# Shaping a minibinder against thioredoxin

The target is thioredoxin from Bacillales.

Target sequence: MTNLNEWFEKGLTTKAYQEQMESHKENMEKVYDQFSVPAEDEAFFDQLKAQNLRAIVLTEDWCGDAMMNNPVLLKIAERSGMEVRFILRDSNLELMDQYLTNGKSRAIPIFIFIDQDGNEVAKWGPRAEKVQAFVDEARANLPAKEDPAFKDGQQLMIKQLTAAYTEREDFWHEIYLELKNKLTMVKSVN

Starting binder: ISEKRFRRLMKDPEFREYFINYFKDEVKEKEKELGRELTVKDLYEIMEENEEEFESLLMFYNLR

Folding the sequences together gives this model.
């Protein structure tokens, strides 16, 4: 598939994606409800609206990063009139494998921003730099894989990430800032 | 996670090996109980008995 318009049309609407969620639905709703875009950024949203961009989101509901990042994107989309469609990773590996992280990892979520002709104009994901640093530190604190404590350490790490993702408003704002910077660099006219 | 979604995840041989190694004691116990190799449905039953642990495992596996 060589045109992202076809992938966009295959994607789920926000309502359809939310209706099929089995994991993290309440957590995603919490982040959506509690995050607000900065009031001072109206010029950014007006500019973004004029560009008529659309977004494709590679995602799965069990993914904590998707649970946190997707609602931030949705708030940007709401204020700019940008249409968003969701593609489930595990049943759409043809697309996922075109957006590998570091050339090898099927990391999600990935946001793909397309123009009216279906050309990618920007992409972002799977994590803001500040969130990545938090994940790296948590991973570095795990016992060795052979250690009997590894399973308990892994479970604790995931609980810590989930709690931080649903409580740390500074993480949400970093995601917003990175998305704003990425989308501000998209050329409009000139 | 539904059985349909679990079966889709288990089509990835790397994830399937990771799951089996993670739950190796449960797998061995169930094989002994049943007297046969486990099917995907048998593995799904192990997941259902350990849902919270499986959700952790799935999220961790995909942080790579």
């Amino acid at each position: 598939m060589t045109n992202l318009n076809e992938w966009f049309e295959k994607g789920l609407t926000t309502k359809a994606y939310q209706e099929q969620m089995e994991s993290h639905k309440e957590n995603m709703e919490k982040v959506y409800d509690q995050f607000s875009v900065p009031a001072e950024d109206e010029a950014f949203f007006d500019q973004l609206k004029a560009q008529n961009l659309r977004a494709i989101v590679l995602t799965e509901d069990w993914c904590g990063d998707a649970m946190m990042n997707n609602p931030v994107l949705l708030k940007i989309a709401e204020r700019s009139g940008m249409e968003v469609r969701f593609i489930l990773r595990d049943s759409n590996l043809e697309l996922m494998d075109q957006y590998l992280t570091n050339g090898k990892s099927r990391a999600i979520p990935i946001f793909i921003f397309i123009d009216q002709d279906g050309n990618e104009v920007a992409k972002w994901g799977p994590r803001a730099e500040k969130v990545q640093a938090f994940v790296d530190e948590a991973r570095a604190n795990l016992p060795a894989k052979e250690d009997p404590a590894f399973k308990d350490g892994q479970q604790l790490m995931i609980k810590q990430l989930t709690a931080a993702y649903t409580e740390r408003e500074d993480f949400w704002h970093e995601i917003y800032l990175e998305l704003k910077n990425k989308l501000t660099m998209v050329k409009s006219v000139n | 996670i539904s059985e349909k979604r679990f079966r889709r995840l288990m089509k990835d041989p790397e994830f399937r090996e990771y799951f089996i190694n993670y739950f190796k004691d449960e797998v061995k116990e169930k094989e002994k109980e049943l007297g046969r190799e486990l099917t995907v449905k048998d593995l799904y039953e192990i997941m259902e008995e350990n849902e919270e642990e499986f959700e952790s495992l799935l999220m961790f596996y995909n942080l790579r």

All structures and binding effects here are computed predictions, not experimental measurements.

## Step 1

The binder takes lysine in place of Arg5, which forms salt bridges with target Glu22, Glu60 and Asp61, and phenylalanine in place of Tyr22, which contacts target Lys151. The variant is predicted to bind worse than the starting baseline. Lys5 hydrogen-bonds to target Gln20 but keeps only the Asp61 bridge, and Phe22 loses its packing. Either loss could matter.

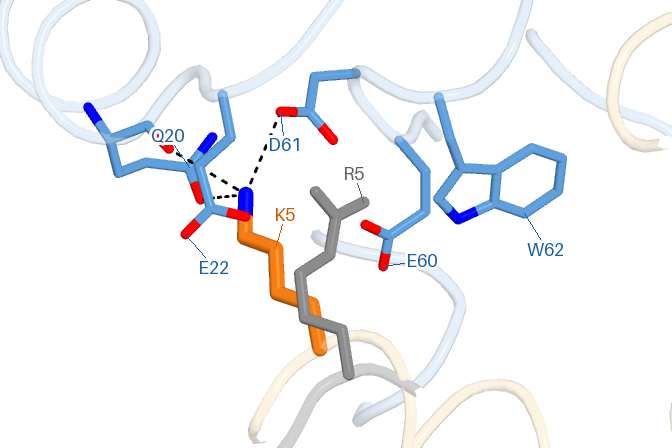
Lysine (orange) in place of Arg5 (gray), with target Gln20, Glu22, Glu60 and Asp61 (blue). In every panel, a dashed line is a polar contact in that particular model; some don't hold up in repeat predictions, and the text doesn't count them.

## Step 2

Tyrosine goes in place of Ser2 and arginine in place of Leu9, residues that graze target Glu22 and Asp90, respectively. Predicted binding is far worse. No reliable bound arrangement emerges, so contacts cannot explain why.

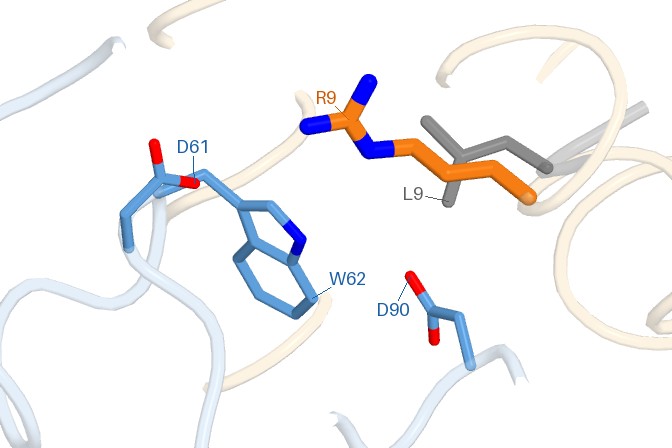
Arginine in place of Leu9, with target Asp61, Trp62 and Asp90.

## Step 3

Leucine in place of Arg5, the partner of three target acids, accompanies methionine in place of Leu58, which rests against target Trp62. Together they are expected to reduce affinity sharply. The binder's placement is uncertain, but removing a positive charge beside those acids plausibly hurts.

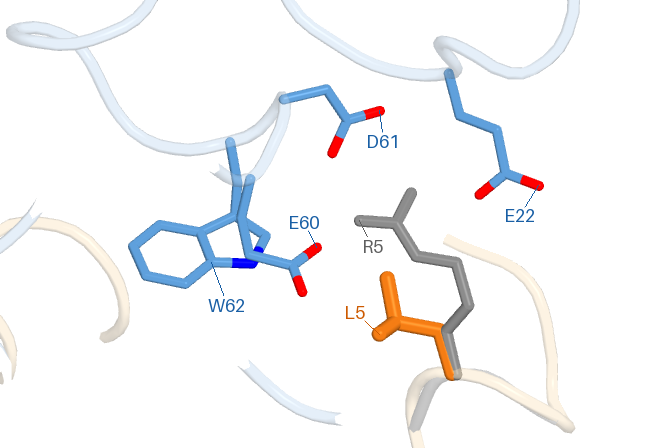
Leucine in place of Arg5, overlaid on the baseline pose, with target Glu22, Glu60 and Asp61.

## Step 4

This step puts methionine in place of Ile1, which grazes target Glu22, lysine in place of the salt-bridging Arg5, and glutamine in place of Arg64, whose backbone hydrogen-bonds to target Ser105. The design is predicted to bind better and becomes the baseline. Met1 remains peripheral, Lys5 repeats its step 1 contacts, and Gln64 meets target Thr101 and Arg139. No single change can be credited.

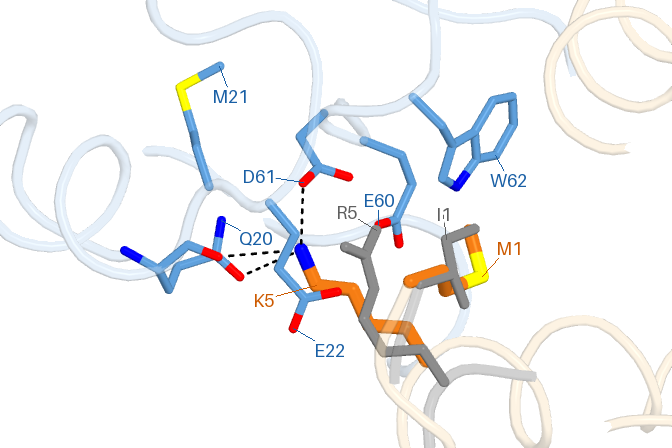
Lysine in place of Arg5 and methionine in place of Ile1, with target Gln20, Glu22, Asp61 and Trp62.

## Step 5

Tyrosine goes in place of Leu57, which skims target Gln154, and leucine in place of Phe60, which nestles among target Leu142, Phe150, Gln154, Met157 and Ile158. The pair is expected to reduce affinity. Leu60 retains only Gln154 and Ile158, and Tyr57 finds no lasting partner. Binder Asp12 gains salt bridges to target Arg89 and Arg106, apparently without offsetting the cost.

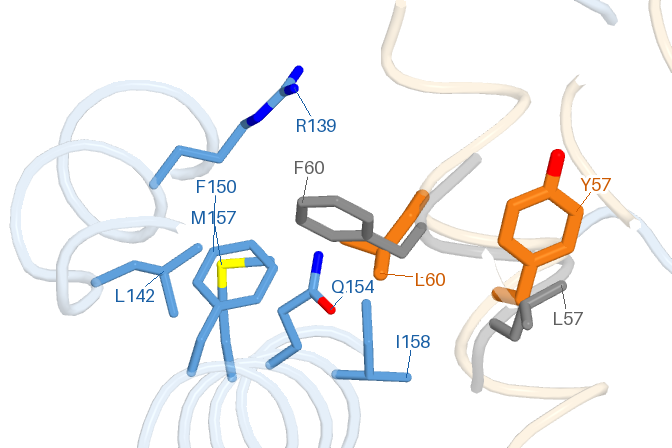
Leucine in place of Phe60 and tyrosine in place of Leu57, with target Phe150, Gln154 and Ile158.

## Step 6

Isoleucine in place of Ser56, which lies against target Gln155 and Ile158, joins tyrosine in place of Phe60 in its largely hydrophobic pocket. Predicted binding worsens. Tyr60 keeps the same partners and Ile56 adds target Gln154, so the contacts offer little explanation. Burying a polar hydroxyl may be costly.

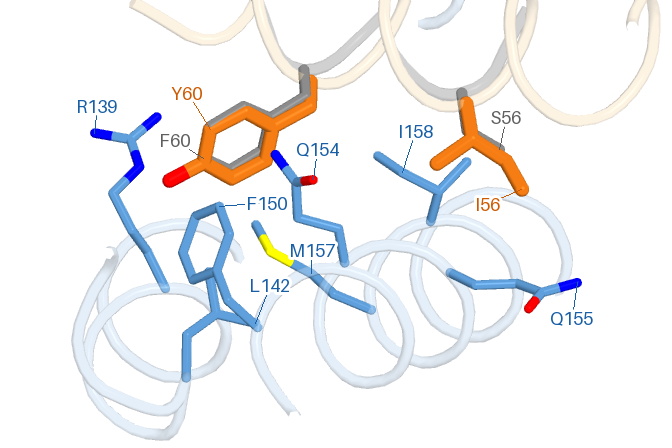
Tyrosine in place of Phe60 and isoleucine in place of Ser56, with target Phe150, Gln154, Gln155 and Ile158.

## Step 7

The changes are asparagine in place of Tyr22, beside target Lys151, and histidine in place of Met59, against target Ile158. This design is predicted to bind worse. Asn22 keeps only the backbone hydrogen bond. His59 meets target Ile158 and Leu161, greasy neighbors that probably suit methionine better than a polar ring.

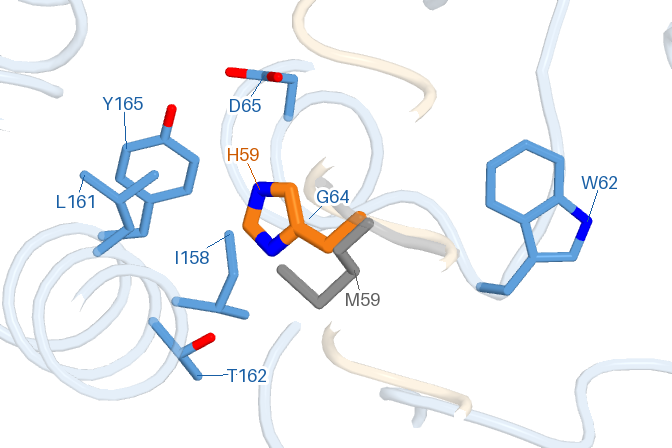
Histidine in place of Met59, with target Ile158, Leu161 and Tyr165.

## Step 8

Arginine in place of Lys11, which lacks a stable target contact, accompanies leucine in place of the pocket-filling Phe60. The combination is expected to enhance affinity and becomes the baseline. Arg11 also lacks a partner, while Leu60 and the Asp12 salt bridges behave as in step 5. Comparing the two steps suggests that Tyr57 hurts, that Arg11 helps indirectly, or both.

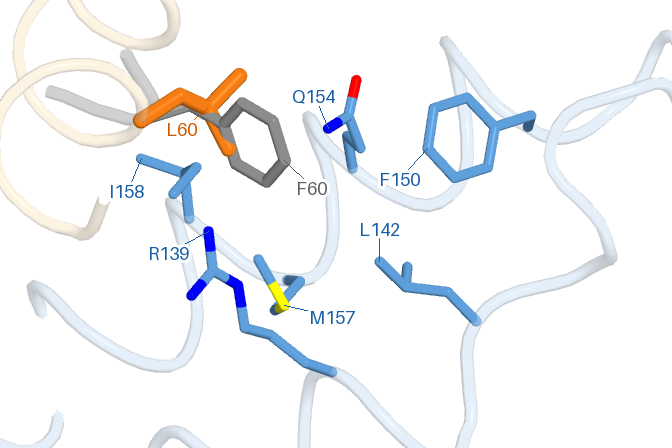
Leucine in place of Phe60, with target Leu142, Phe150, Gln154 and Ile158.

## Step 9

Tyrosine goes in place of both Ser2, hydrogen-bonded to target Glu22, and Glu52, salt-bridged to target Lys159. Arginine goes in place of Glu53, which skims target Gln155. The variant is predicted to bind far worse. Both tyrosines forfeit those polar bonds, and Arg53 approaches target Lys151. Lost attraction and repulsion between positive charges probably combine.

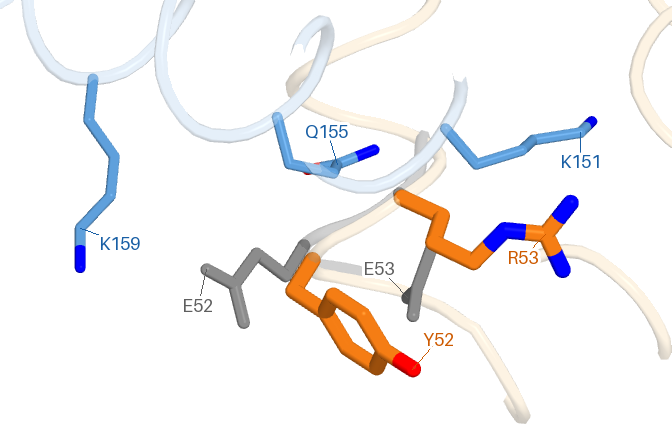
Tyrosine in place of Glu52 and arginine in place of Glu53, with target Lys151, Gln155 and Lys159.

## Step 10

Methionine in place of Leu9, now against target Trp62 and Asp90, comes with glutamate in place of Tyr22, beside target Lys151. Expected affinity falls. Met9 retains only Trp62, and the glutamate forms no lasting contact despite its complementary charge. Reduced packing may be responsible.

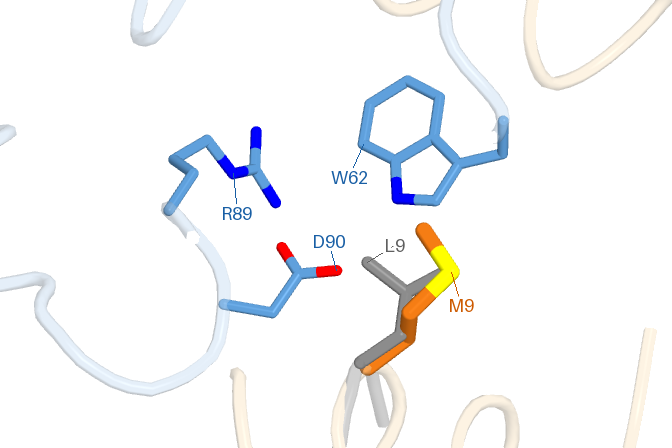
Methionine in place of Leu9, with target Trp62, Arg89 and Asp90.

## Step 11

The binder takes methionine in place of Phe15, which has no consistent target partner, and phenylalanine in place of Tyr22, beside target Lys151. It is predicted to bind better, and both changes enter the baseline. Met15 reaches target Trp62, binder Tyr61 hydrogen-bonds to target Arg89, and Phe22 makes only glancing contact. Flexible methionine fitting against the indole ring is a plausible explanation, though its effect is not isolated.

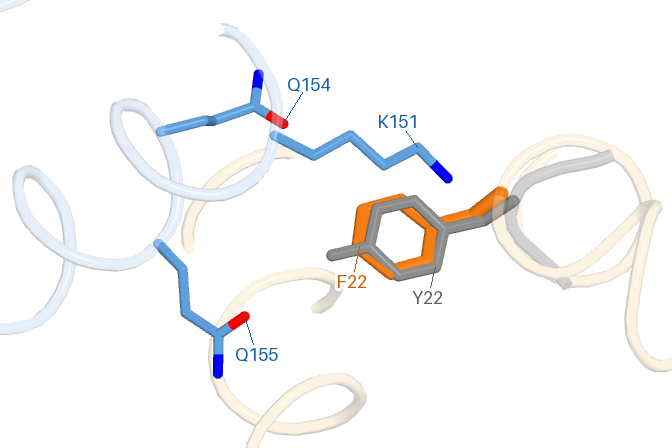
Phenylalanine in place of Tyr22, with target Lys151, Gln154 and Gln155.

## Step 12

Asparagine goes in place of Lys5, which bonds to target Gln20 and Asp61, and tryptophan in place of Glu14, which grazes target Arg106. Threonine goes in place of Asn62, which hydrogen-bonds to target Asp65, Ile108 and Arg127. These changes are expected to reduce affinity. Asn5 holds only target Glu22, Trp14 has no lasting partner, and Thr62 meets target Trp62 and Cys63 but loses the Asp65 and Ile108 bonds. The thinner polar network probably contributes.

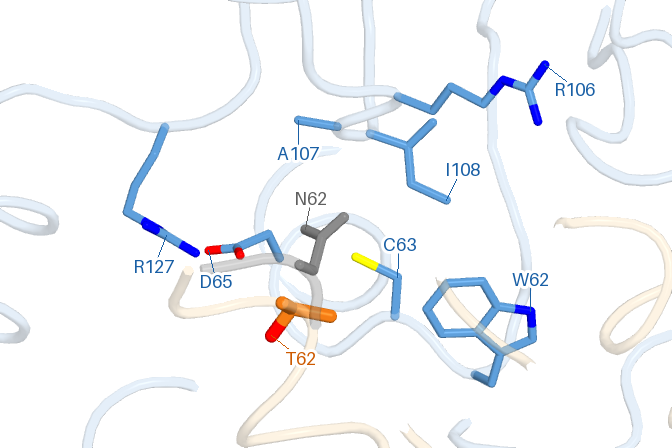
Threonine in place of Asn62, with target Trp62, Asp65, Ile108 and Arg127.

## Step 13

Tyrosine in place of Leu60, against target Gln154 and Ile158, accompanies arginine in place of Gln64, whose backbone now bonds to target Ser105. The result is predicted to bind worse. Arg64 keeps that bond and Tyr60 reaches more of the pocket, but binder Met59 loses target Leu161 and Tyr165. The larger ring may displace its neighbor.

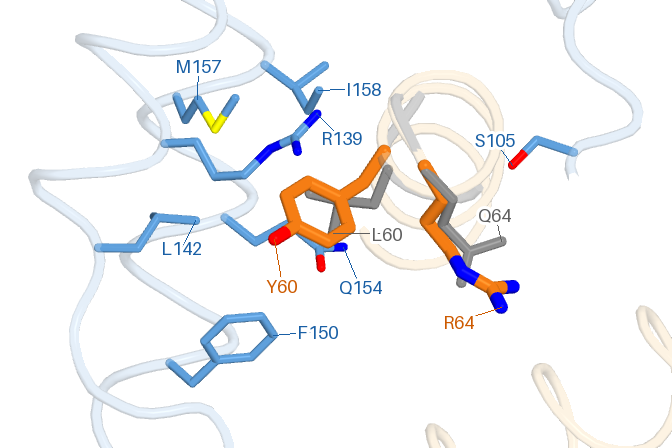
Tyrosine in place of Leu60 and arginine in place of Gln64, with target Ser105, Phe150 and Gln154.

## Step 14

Asparagine in place of Lys5, the partner of target Gln20 and Asp61, joins aspartate in place of Met15, against target Trp62. Expected affinity drops steeply. Asn5 only leans on Trp62, and Asp15 merely brushes target Arg89. Losing both a salt bridge and hydrophobic packing is the likely cause.

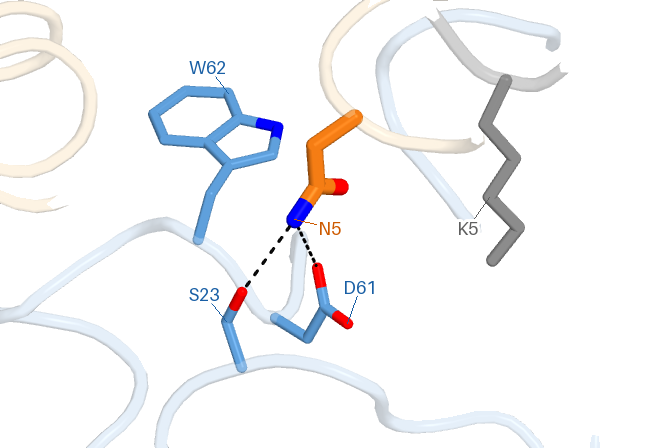
Asparagine in place of Lys5, with the baseline overlaid on the new pose beside target Ser23, Asp61 and Trp62.

## Step 15

Aspartate goes in place of Glu14, near target Arg106, and tyrosine in place of Leu60, against target Gln154 and Ile158. The variant is predicted to bind worse. Asp14 has no stable partner. Tyr60 packs widely, yet binder Met59 again loses target Leu161 and Tyr165, supporting the displacement idea.

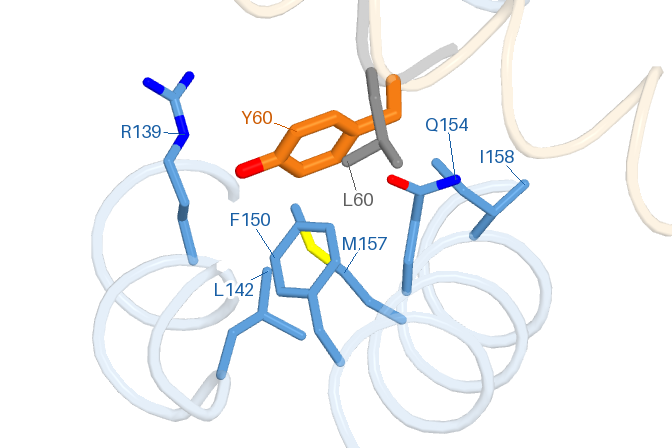
Tyrosine in place of Leu60, with target Arg139, Leu142, Phe150 and Met157.

## What the predictions favor

The best design comes from step 11 and is predicted to bind far better than the start. It carries Met1, Lys5, Arg11, Met15, Phe22, Leu60 and Gln64.

Final binder: MSEKKFRRLMRDPEMREYFINFFKDEVKEKEKELGRELTVKDLYEIMEENEEEFESLLMLYNLQ

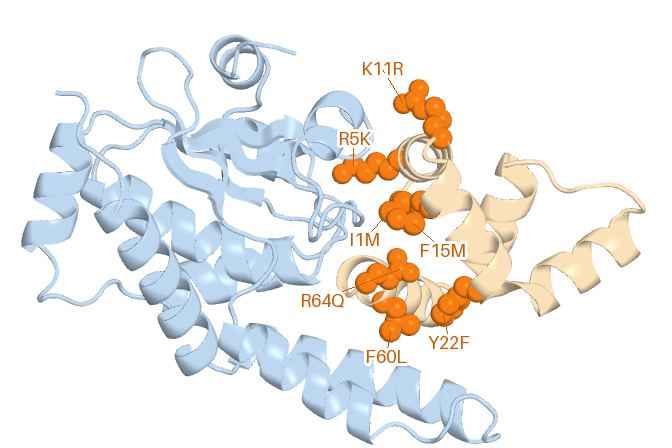
The final complex, with the target pale blue, the binder pale orange and changed side chains as orange spheres.

Because changes come in groups, preferences at single positions remain inferences. The predictions favor complementary charges: binder Lys5 facing target Asp61, Asp12 facing target Arg89 and Arg106, and Glu52 facing target Lys159. Binder Asn62 supplies an amide for hydrogen bonds to target Asp65 and the Ile108 backbone.

They also favor nonpolar side chains at binder positions 9, 15 and 58 around target Trp62, at 59 and 60 against target Ile158, and at 63 against target Val135.

Changes to avoid, judging by the predictions, include an uncharged residue at binder position 5, tyrosine at 2 or 60, a positive charge at 53, and polar side chains at 15 or 59.